The target is an RNA-binding protein.

Target sequence: MVKPSGFLNEHLDEKVELLLKDGSTIEGTLIGYDDHMNLVLEDSEEKKKDKHRRIGTIVLRGNNVVTINPA

Starting antibody Fv, numbered sequentially along its heavy (H:) and light (L:) chains: VH: EVQLQQSGPELVKPGASVKMSCKASGYDFTKHRIHWVKQKPGQGLEWIGYISPKNGKAKYNEKFKGKATLTSDKSSSTAYMELSSLASEDSAVYYCARISPVGDKDYWGQGTLVTVSA VL: NIMMTQSPSSLAVSAGEKVTMSCKSSQSLGDDDKQLNLLAWYQQKPGQSPKLLIYWVSKRDSGVPDRFTGSGSGTDFTLTISSVQAEDLAVYYCHQYRSGLTFGGGTKLEIK

Here is the predicted structure of the unmutated complex.
Amino acid sequence: MVKPSGFLNEHLDEKVELLLKDGSTIEGTLIGYDDHMNLVLEDSEEKKKDKHRRIGTIVLRGNNVVTINPA
Amino acid sequence: EVQLQQSGPELVKPGASVKMSCKASGYDFTKHRIHWVKQKPGQGLEWIGYISPKNGKAKYNEKFKGKATLTSDKSSSTAYMELSSLASEDSAVYYCARISPVGDKDYWGQGTLVTVSA
Amino acid sequence: NIMMTQSPSSLAVSAGEKVTMSCKSSQSLGDDDKQLNLLAWYQQKPGQSPKLLIYWVSKRDSGVPDRFTGSGSGTDFTLTISSVQAEDLAVYYCHQYRSGLTFGGGTKLEIK
């Protein structure tokens, strides 16, 4: 679920967990977002079933995000 | 209008320490990191690290661990950098910056010149 | 750390000419269609602080003229100035934010 910009602003510099449309999750520190709900996550880790991957700082396109939760 | 105002130039002796400031105005200081960048005369830009005013945590370029210490003070909206054990290679202009990964919100201070001279 | 290599280190052109400069990263800055590359270009005019020109490889910051174009992906990135103006005299730095922050060594542009 993509939350309103008020939630994103309050969680800047905090860890969040994203559920993506492909079923994977990404955990990282929210460091930015734009009006199209593109999200910038720092120190990100991707979790896909039993696999984990460090992917660093990424920009995720907003149309791929199903939910955003505090980590 | 967003502004980052840096403290004035420093002339210091080898082995000493210096602490410089970066005062932020025009925005909520706790919502944005302050980055520090070194530029030696006639040379390129080198990232030192950042401080998060929200949680007080700093992250450093490994090259600058032990050299730089980054802090902030929410009540004065001011970020600080202290450089220790100064040597001639530390002579540079030091910028503070609010670097935005999403554009439109990138703001740089005017720089603080540090000169290390015997 | 991701190292950023810029070329050429300097060049001089006449006003109105097209300029292309290169930035190469030591590691991919992103190749997933769910991601955008955190690659930016900064302009630093003599005596001034750096100014953001382009972010996410190709997105111009507000107020940046459309003669500035960024392109590339993976490890190879390009800044192009389609018709150089006298005020474009500067050093241009590429910058990655994927793993820490690193700047390229810069490309100095001079106008003949």
């Amino acid at each position: 679920m993509v939350k309103p910009s008020g939630f994103l602003n309050e969680h800047l510099d905090e860890k969040v967990e994203l559920l993506l449309k492909d079923g994977s999750t990404i955990e990282g520190t929210l460091i930015g977002y734009d009006d199209h709900m593109n999200l910038v996550l720092e120190d990100s880790e991707e979790k896909k079933k039993d696999k984990h991957r460090r992917i660093g700082t990424i920009v995720l396109r907003g149309n791929n995000v199903v939910t955003i939760n505090p980590a | 209008e967003v502004q980052l105002q840096q403290s004035g130039p420093e002339l210091v002796k080898p082995g000493a320490s210096v602490k410089m400031s970066c005062k932020a105005s025009g925005y909520d200081f706790t919502k944005h990191r302050i980055h520090w960048v070194k530029q030696k005369p006639g040379q390129g830009l080198e990232w030192i690290g950042y401080i998060s005013p929200k949680n007080g945590k700093a992250k450093y370029n490994e090259k600058f661990k032990g050299k730089a210490t980054l802090t902030s003070d929410k009540s004065s909206s001011t970020a600080y950098m202290e450089l220790s054990s100064l040597a001639s290679e530390d002579s540079a202009v030091y910028y503070c910056a609010r670097i935005s990964p999403v554009g439109d919100k990138d703001y740089w201070g005017q720089g603080t010149l540090v000169t290390v001279s015997a | 750390n991701i190292m950023m290599t810029q070329s050429p280190s300097s060049l001089a052109v006449s006003a109105g000419e097209k300029v292309t400069m290169s930035c190469k990263s030591s590691q991919s800055l992103g190749d997933d269609d769910k991601q955008l590359n955190l690659l930016a270009w900064y302009q630093q005019k003599p005596g001034q602080s750096p100014k953001l020109l382009i972010y996410w490889v190709s997105k111009r910051d507000s107020g940046v003229p459309d003669r500035f174009t960024g392109s590339g992906s993976g490890t190879d990135f390009t800044l192009t100035i389609s018709s150089v103006q006298a005020e474009d005299l500067a050093v241009y730095y590429c910058h990655q934010y994927r793993s820490g922050l690193t700047f390229g060594g810069g490309t100095k542009l001079e106008i003949k």

All structures and binding outcomes here are computed predictions, not measurements.

The first mutant, L:Q35->F, replaces a CDR-L1 glutamine that rests against target I58 (target residues carry no prefix). It is expected to be a stronger binder and becomes the parent sequence. The phenylalanine contacts I26, I55, I58 and L60, and L:K34 gains L20 and L60. The ring probably covers this aliphatic patch better than a polar amide can.

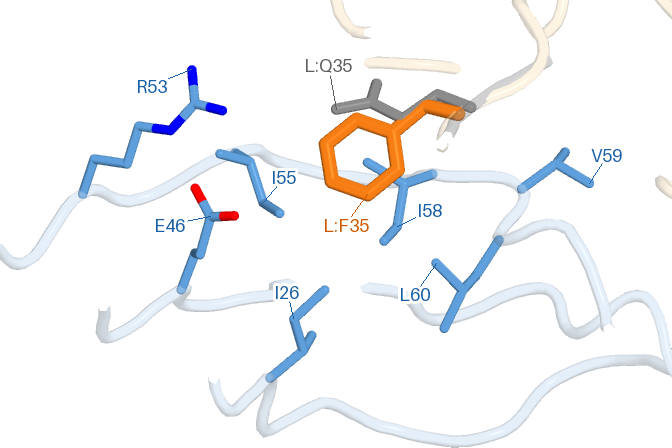
L:Q35->F beside target I26, I55, I58 and L60, with the old side chain gray, the new one orange and target residues blue. Here and below, any dashes link polar atoms that lie close in one sampled model; the discussion ignores those that don't recur across predictions.

H:R33->S removes a CDR-H1 arginine that contacts D13 and I31 and forms salt bridges with D13 and E42. A much weaker binder is expected. Serine holds no lasting contact, and H:K54 loses its bonds to E10 and E14, although H:K59 picks up E42. Serine is probably too short to reach D13 and I31.

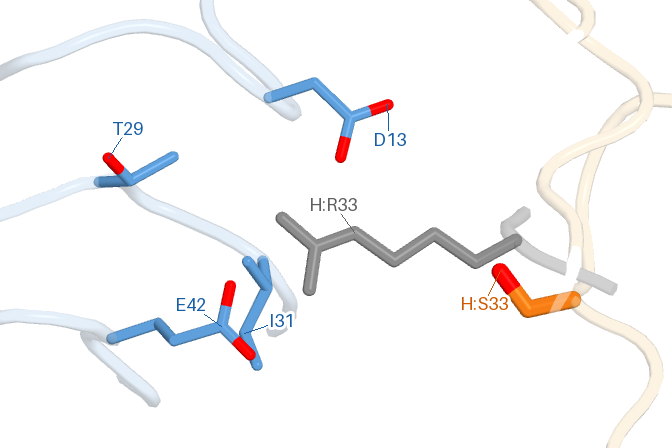
H:R33->S with target D13, I31 and E42.

In H:K31->H/L:D33->E/L:F35->M, the original residues respectively graze N9 and L12, bond through the backbone to R61, and cover the aliphatic patch. The mutant is expected to be a weaker binder. Histidine settles against N9 and L12 and glutamate keeps the R61 bond, but methionine reaches only I58. Reduced coverage of the patch is the likeliest cause, though it is not isolated.

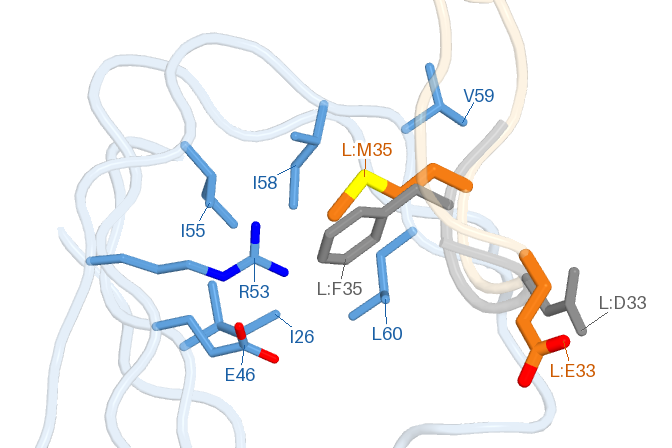
L:F35->M and L:D33->E with target I26, I55, I58 and L60.

H:N55->Y/L:D32->Y/L:D33->Y replaces an asparagine that brushes D13, an aspartate paired with R53 near E46, and the aspartate bonded to R61. This combination is expected to give a weaker binder. H:Y55 only skims D13 and E14, neither light-chain tyrosine engages the target, and H:K54 loses E10. The rings seem to add bulk without finding a surface to cover.

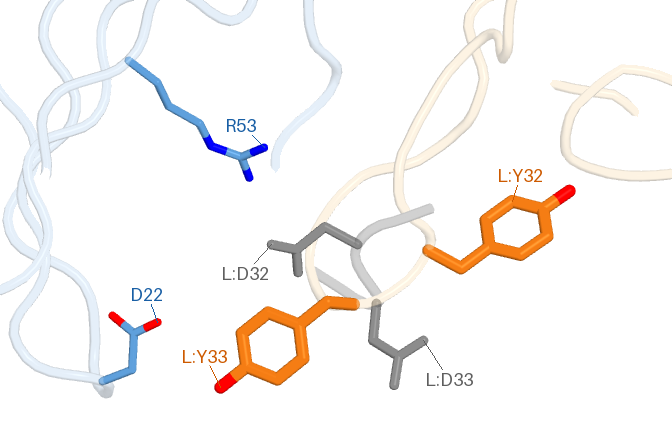
L:D32->Y and L:D33->Y with target D22 and R53.

L:L36->V shortens a leucine that lies against V59 and R61 and shares a backbone hydrogen bond with V59. The result is expected to be a much weaker binder. Valine touches both residues, but the backbone bond disappears, as does one from L:R98 to T57. Branching next to the backbone may disturb the loop's alignment with this target strand.

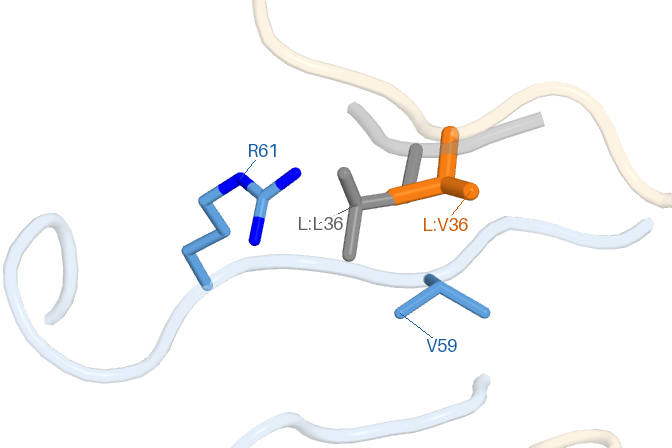
L:L36->V with target V59 and R61.

L:D32->Y/L:D33->N/L:L38->I alters the partners of R53 and R61 and a leucine lying across T57, I58 and V59. It is expected to be a comparable binder, and the parent sequence stays. Both aspartate contacts vanish, while isoleucine keeps all three neighbours and L:Y97 gains T57. The aspartate contacts may be dispensable or compensated here, so their loss alone need not explain the triple-tyrosine result.

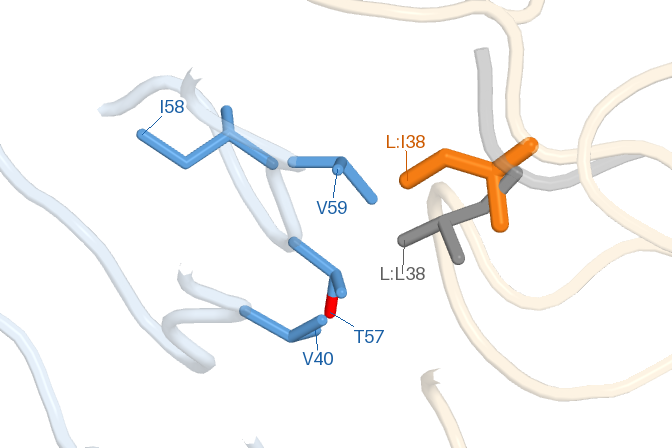
L:L38->I with target V40, T57, I58 and V59.

H:V102->L enlarges a CDR-H3 residue resting on G32 and Y33. The mutant is expected to be an equivalent binder and is not retained. Leucine adds D34 and V40, perhaps offset by lost contacts from H:R33 to D13, L:D33 to R61 and L:K34 to L60.

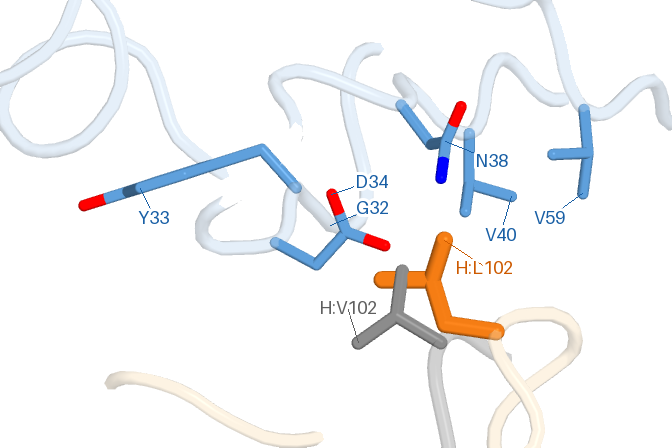
H:V102->L with target G32, Y33, D34 and V40.

H:Y50->L/H:K54->F/L:F35->Y changes a tyrosine hydrogen-bonded to E42, a lysine that binds E14 and the E10 and L12 backbone, and the ring on the aliphatic patch. A far weaker binder is expected. L:Y35 preserves the patch contacts and adds a bond to E46. However, H:L50 disengages, H:F54 merely brushes D13, and H:R33 and H:S52 both lose D13. Placing nonpolar groups against this acidic surface is the probable cost.

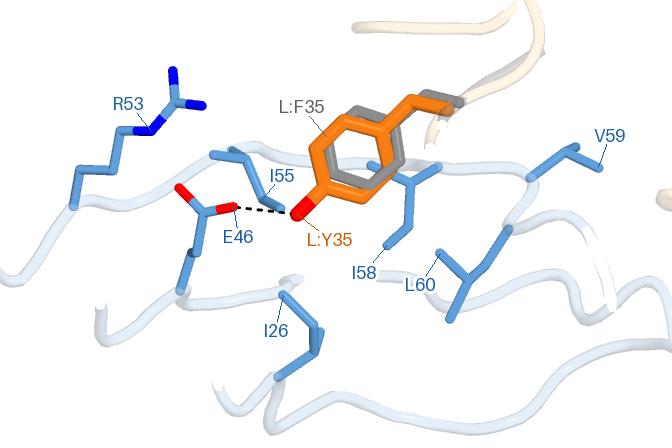
L:F35->Y with target I26, E46, I55, I58 and L60.

H:R33->P/H:Y50->R/H:P101->I replaces the arginine spanning D13, I31 and E42, the tyrosine bonded to E42, and a proline seated on I31 and V40. This mutant is expected to be a much weaker binder. H:R50 and H:K59 pair with E42 and isoleucine keeps the proline's contacts, but H:P33 makes none. As with serine, losing D13 and I31 at this position plausibly outweighs new pairing with E42.

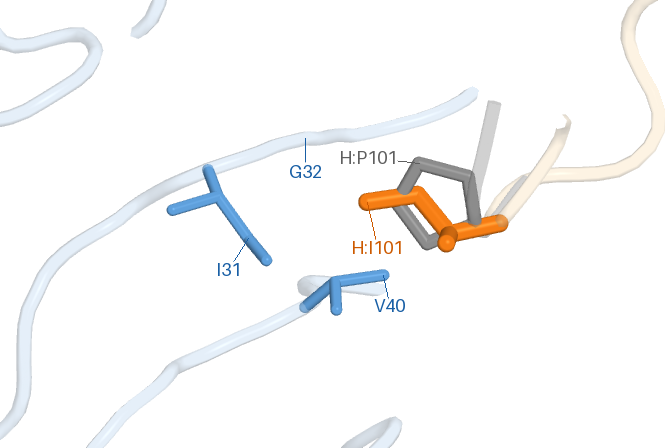
H:P101->I with target I31, G32 and V40.

L:K34->R exchanges a lysine that contacts L20 and L60, pairs with D22 and E46 near K48, and bonds backbone to backbone with R61. It is expected to be a stronger binder and becomes the parent sequence. Arginine keeps both salt bridges, L20 and the backbone bond, trades L60 for N64, and hydrogen-bonds to S24. Its broader array of donors probably suits this polar site, despite the nearby positive R53.

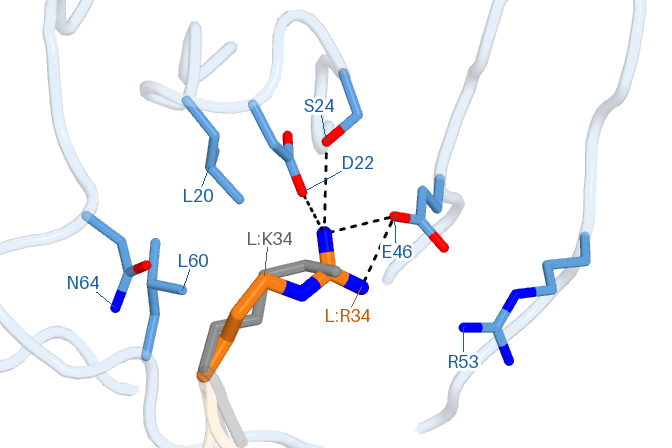
L:K34->R with target L20, D22, S24, E46 and N64.

H:K31->D/H:P101->Y/L:R98->L affects the lysine grazing N9, E10 and L12, the proline on I31 and V40, and a CDR-L3 arginine whose backbone bonds to T57. The expectation is a weaker binder. All three new residues make only glancing contact, although L:Y97 gains E42 and T57. Tyrosine may be too large for the proline's seat, and the lost T57 bonds may also matter.

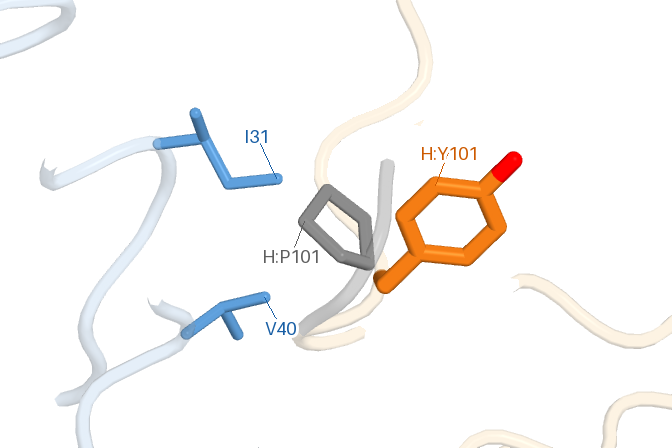
H:P101->Y with target I31 and V40.

H:K54->R/L:L36->P/L:R98->Q replaces the lysine engaging E10, L12 and E14 and the two residues whose backbones pair with V59 and T57. It is expected to be a weaker binder. Arginine keeps the E14 salt bridge and touches D13 but loses the bonds to the target backbone, while glutamine still bonds to T57. Proline, lacking an amide hydrogen, loses the V59 bond, which makes it a likely contributor given the valine result.

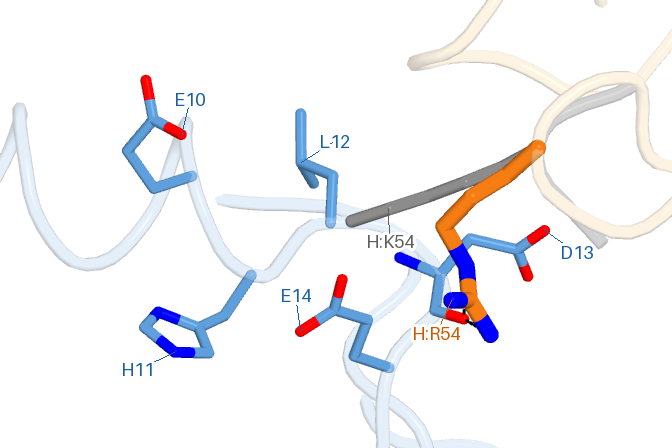
H:K54->R with target E10, L12, D13 and E14.

H:V102->L, now in the parent sequence carrying L:R34, again replaces the valine on G32 and Y33. A comparable binder is expected, and valine stays. Leucine gives up G32 for D34 and V40, while contacts from H:R33 to D13 and L:D33 to R61 again lapse. The extra reach apparently brings no net gain.

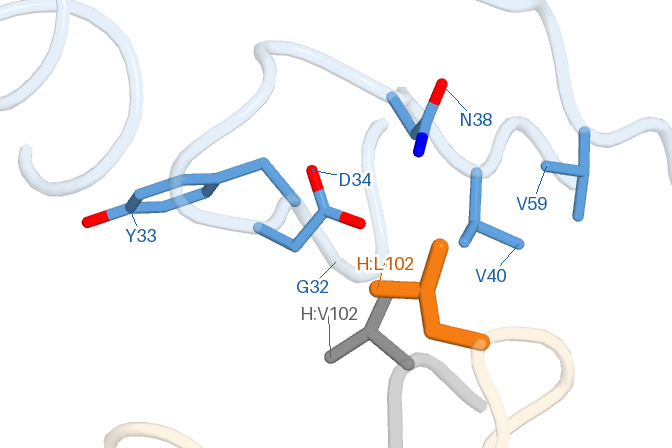
H:V102->L with target G32, Y33, D34 and V40.

H:K31->G/L:F35->G/L:L38->F changes the peripheral lysine near L12, the ring on the aliphatic patch, and the leucine over T57 to V59. This is expected to be a far weaker binder. H:G31 barely reaches L12 and L:F38 adds V40, but L:G35 leaves the patch, and H:Y50 and H:K59 lose E42 and D43 respectively. Removing the ring probably matters most, although the substitutions are not separated.

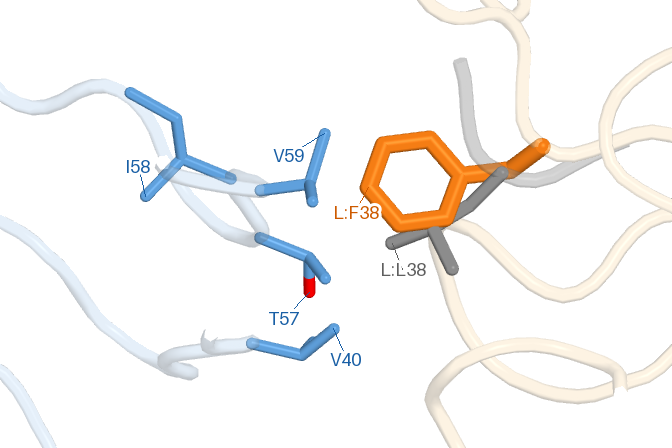
L:L38->F with target V40, T57, I58 and V59.

H:R33->H/H:K54->R/L:D31->L replaces the arginine on D13, I31 and E42, the lysine on E10, L12 and E14, and an aspartate with no stable contact. The mutant is expected to be a stronger binder and becomes the parent sequence. Histidine keeps I31 and hydrogen-bonds to D13. H:R54 pairs with D13 and rests on L12, H:K59 pairs with E42, and L:L31 reaches I55, while L:W56 loses N38 and V59. Neighbours appear to take over the salt bridges of H:R33 as leucine extends the hydrophobic cover, but no single substitution can be credited.

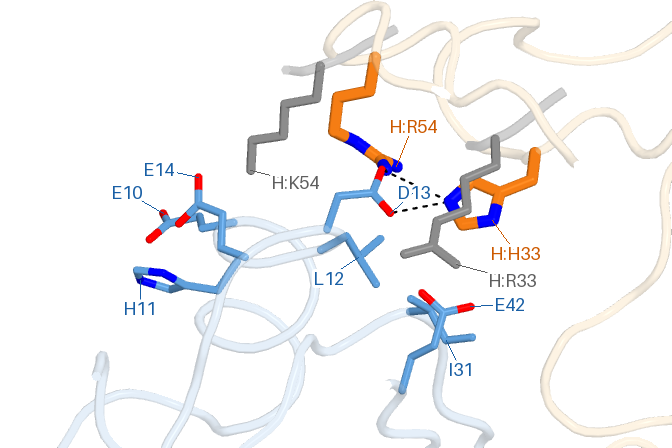
H:R33->H and H:K54->R with target L12, D13, I31 and E42.

This last mutant is the best overall and is expected to be a much stronger binder than the starting antibody, with a confidently modelled interface. It carries H:R33->H/H:K54->R/L:D31->L/L:K34->R/L:Q35->F.

Final sequence: VH: EVQLQQSGPELVKPGASVKMSCKASGYDFTKHHIHWVKQKPGQGLEWIGYISPRNGKAKYNEKFKGKATLTSDKSSSTAYMELSSLASEDSAVYYCARISPVGDKDYWGQGTLVTVSA VL: NIMMTQSPSSLAVSAGEKVTMSCKSSQSLGLDDRFLNLLAWYQQKPGQSPKLLIYWVSKRDSGVPDRFTGSGSGTDFTLTISSVQAEDLAVYYCHQYRSGLTFGGGTKLEIK

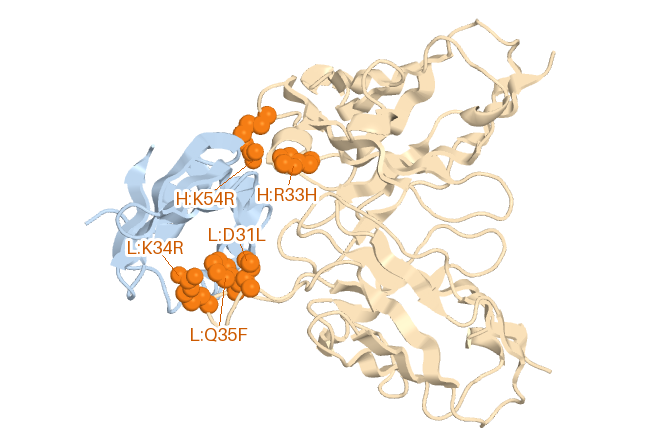
The final complex, with the target pale blue, the binder pale orange and side chains that differ from the start as orange spheres.

On the light chain, the predictions favor an aromatic ring at L:35 over target I26, I55, I58 and L60, possibly helped by leucine at L:31. They favor arginine at L:34 for D22, S24 and E46, and leucine at L:36 with its backbone bond to V59. Leucine or isoleucine at L:38 and the L:R98 backbone complete the contact with T57 to V59.

On the heavy chain, the predictions favor a residue at H:33 that reaches both D13 and I31, with hydrogen-bond donors and positive charges at H:50, H:52, H:54 and H:59 facing D13, E42 and D43. Compact nonpolar residues at H:101 and H:102 suit I31, Y33 and V40. The clearest things to avoid are serine at H:33 and valine at L:36. Evidence from combined substitutions also argues against proline at either position, losing the L:35 ring, tyrosine at H:101, and nonpolar residues at H:50 and H:54.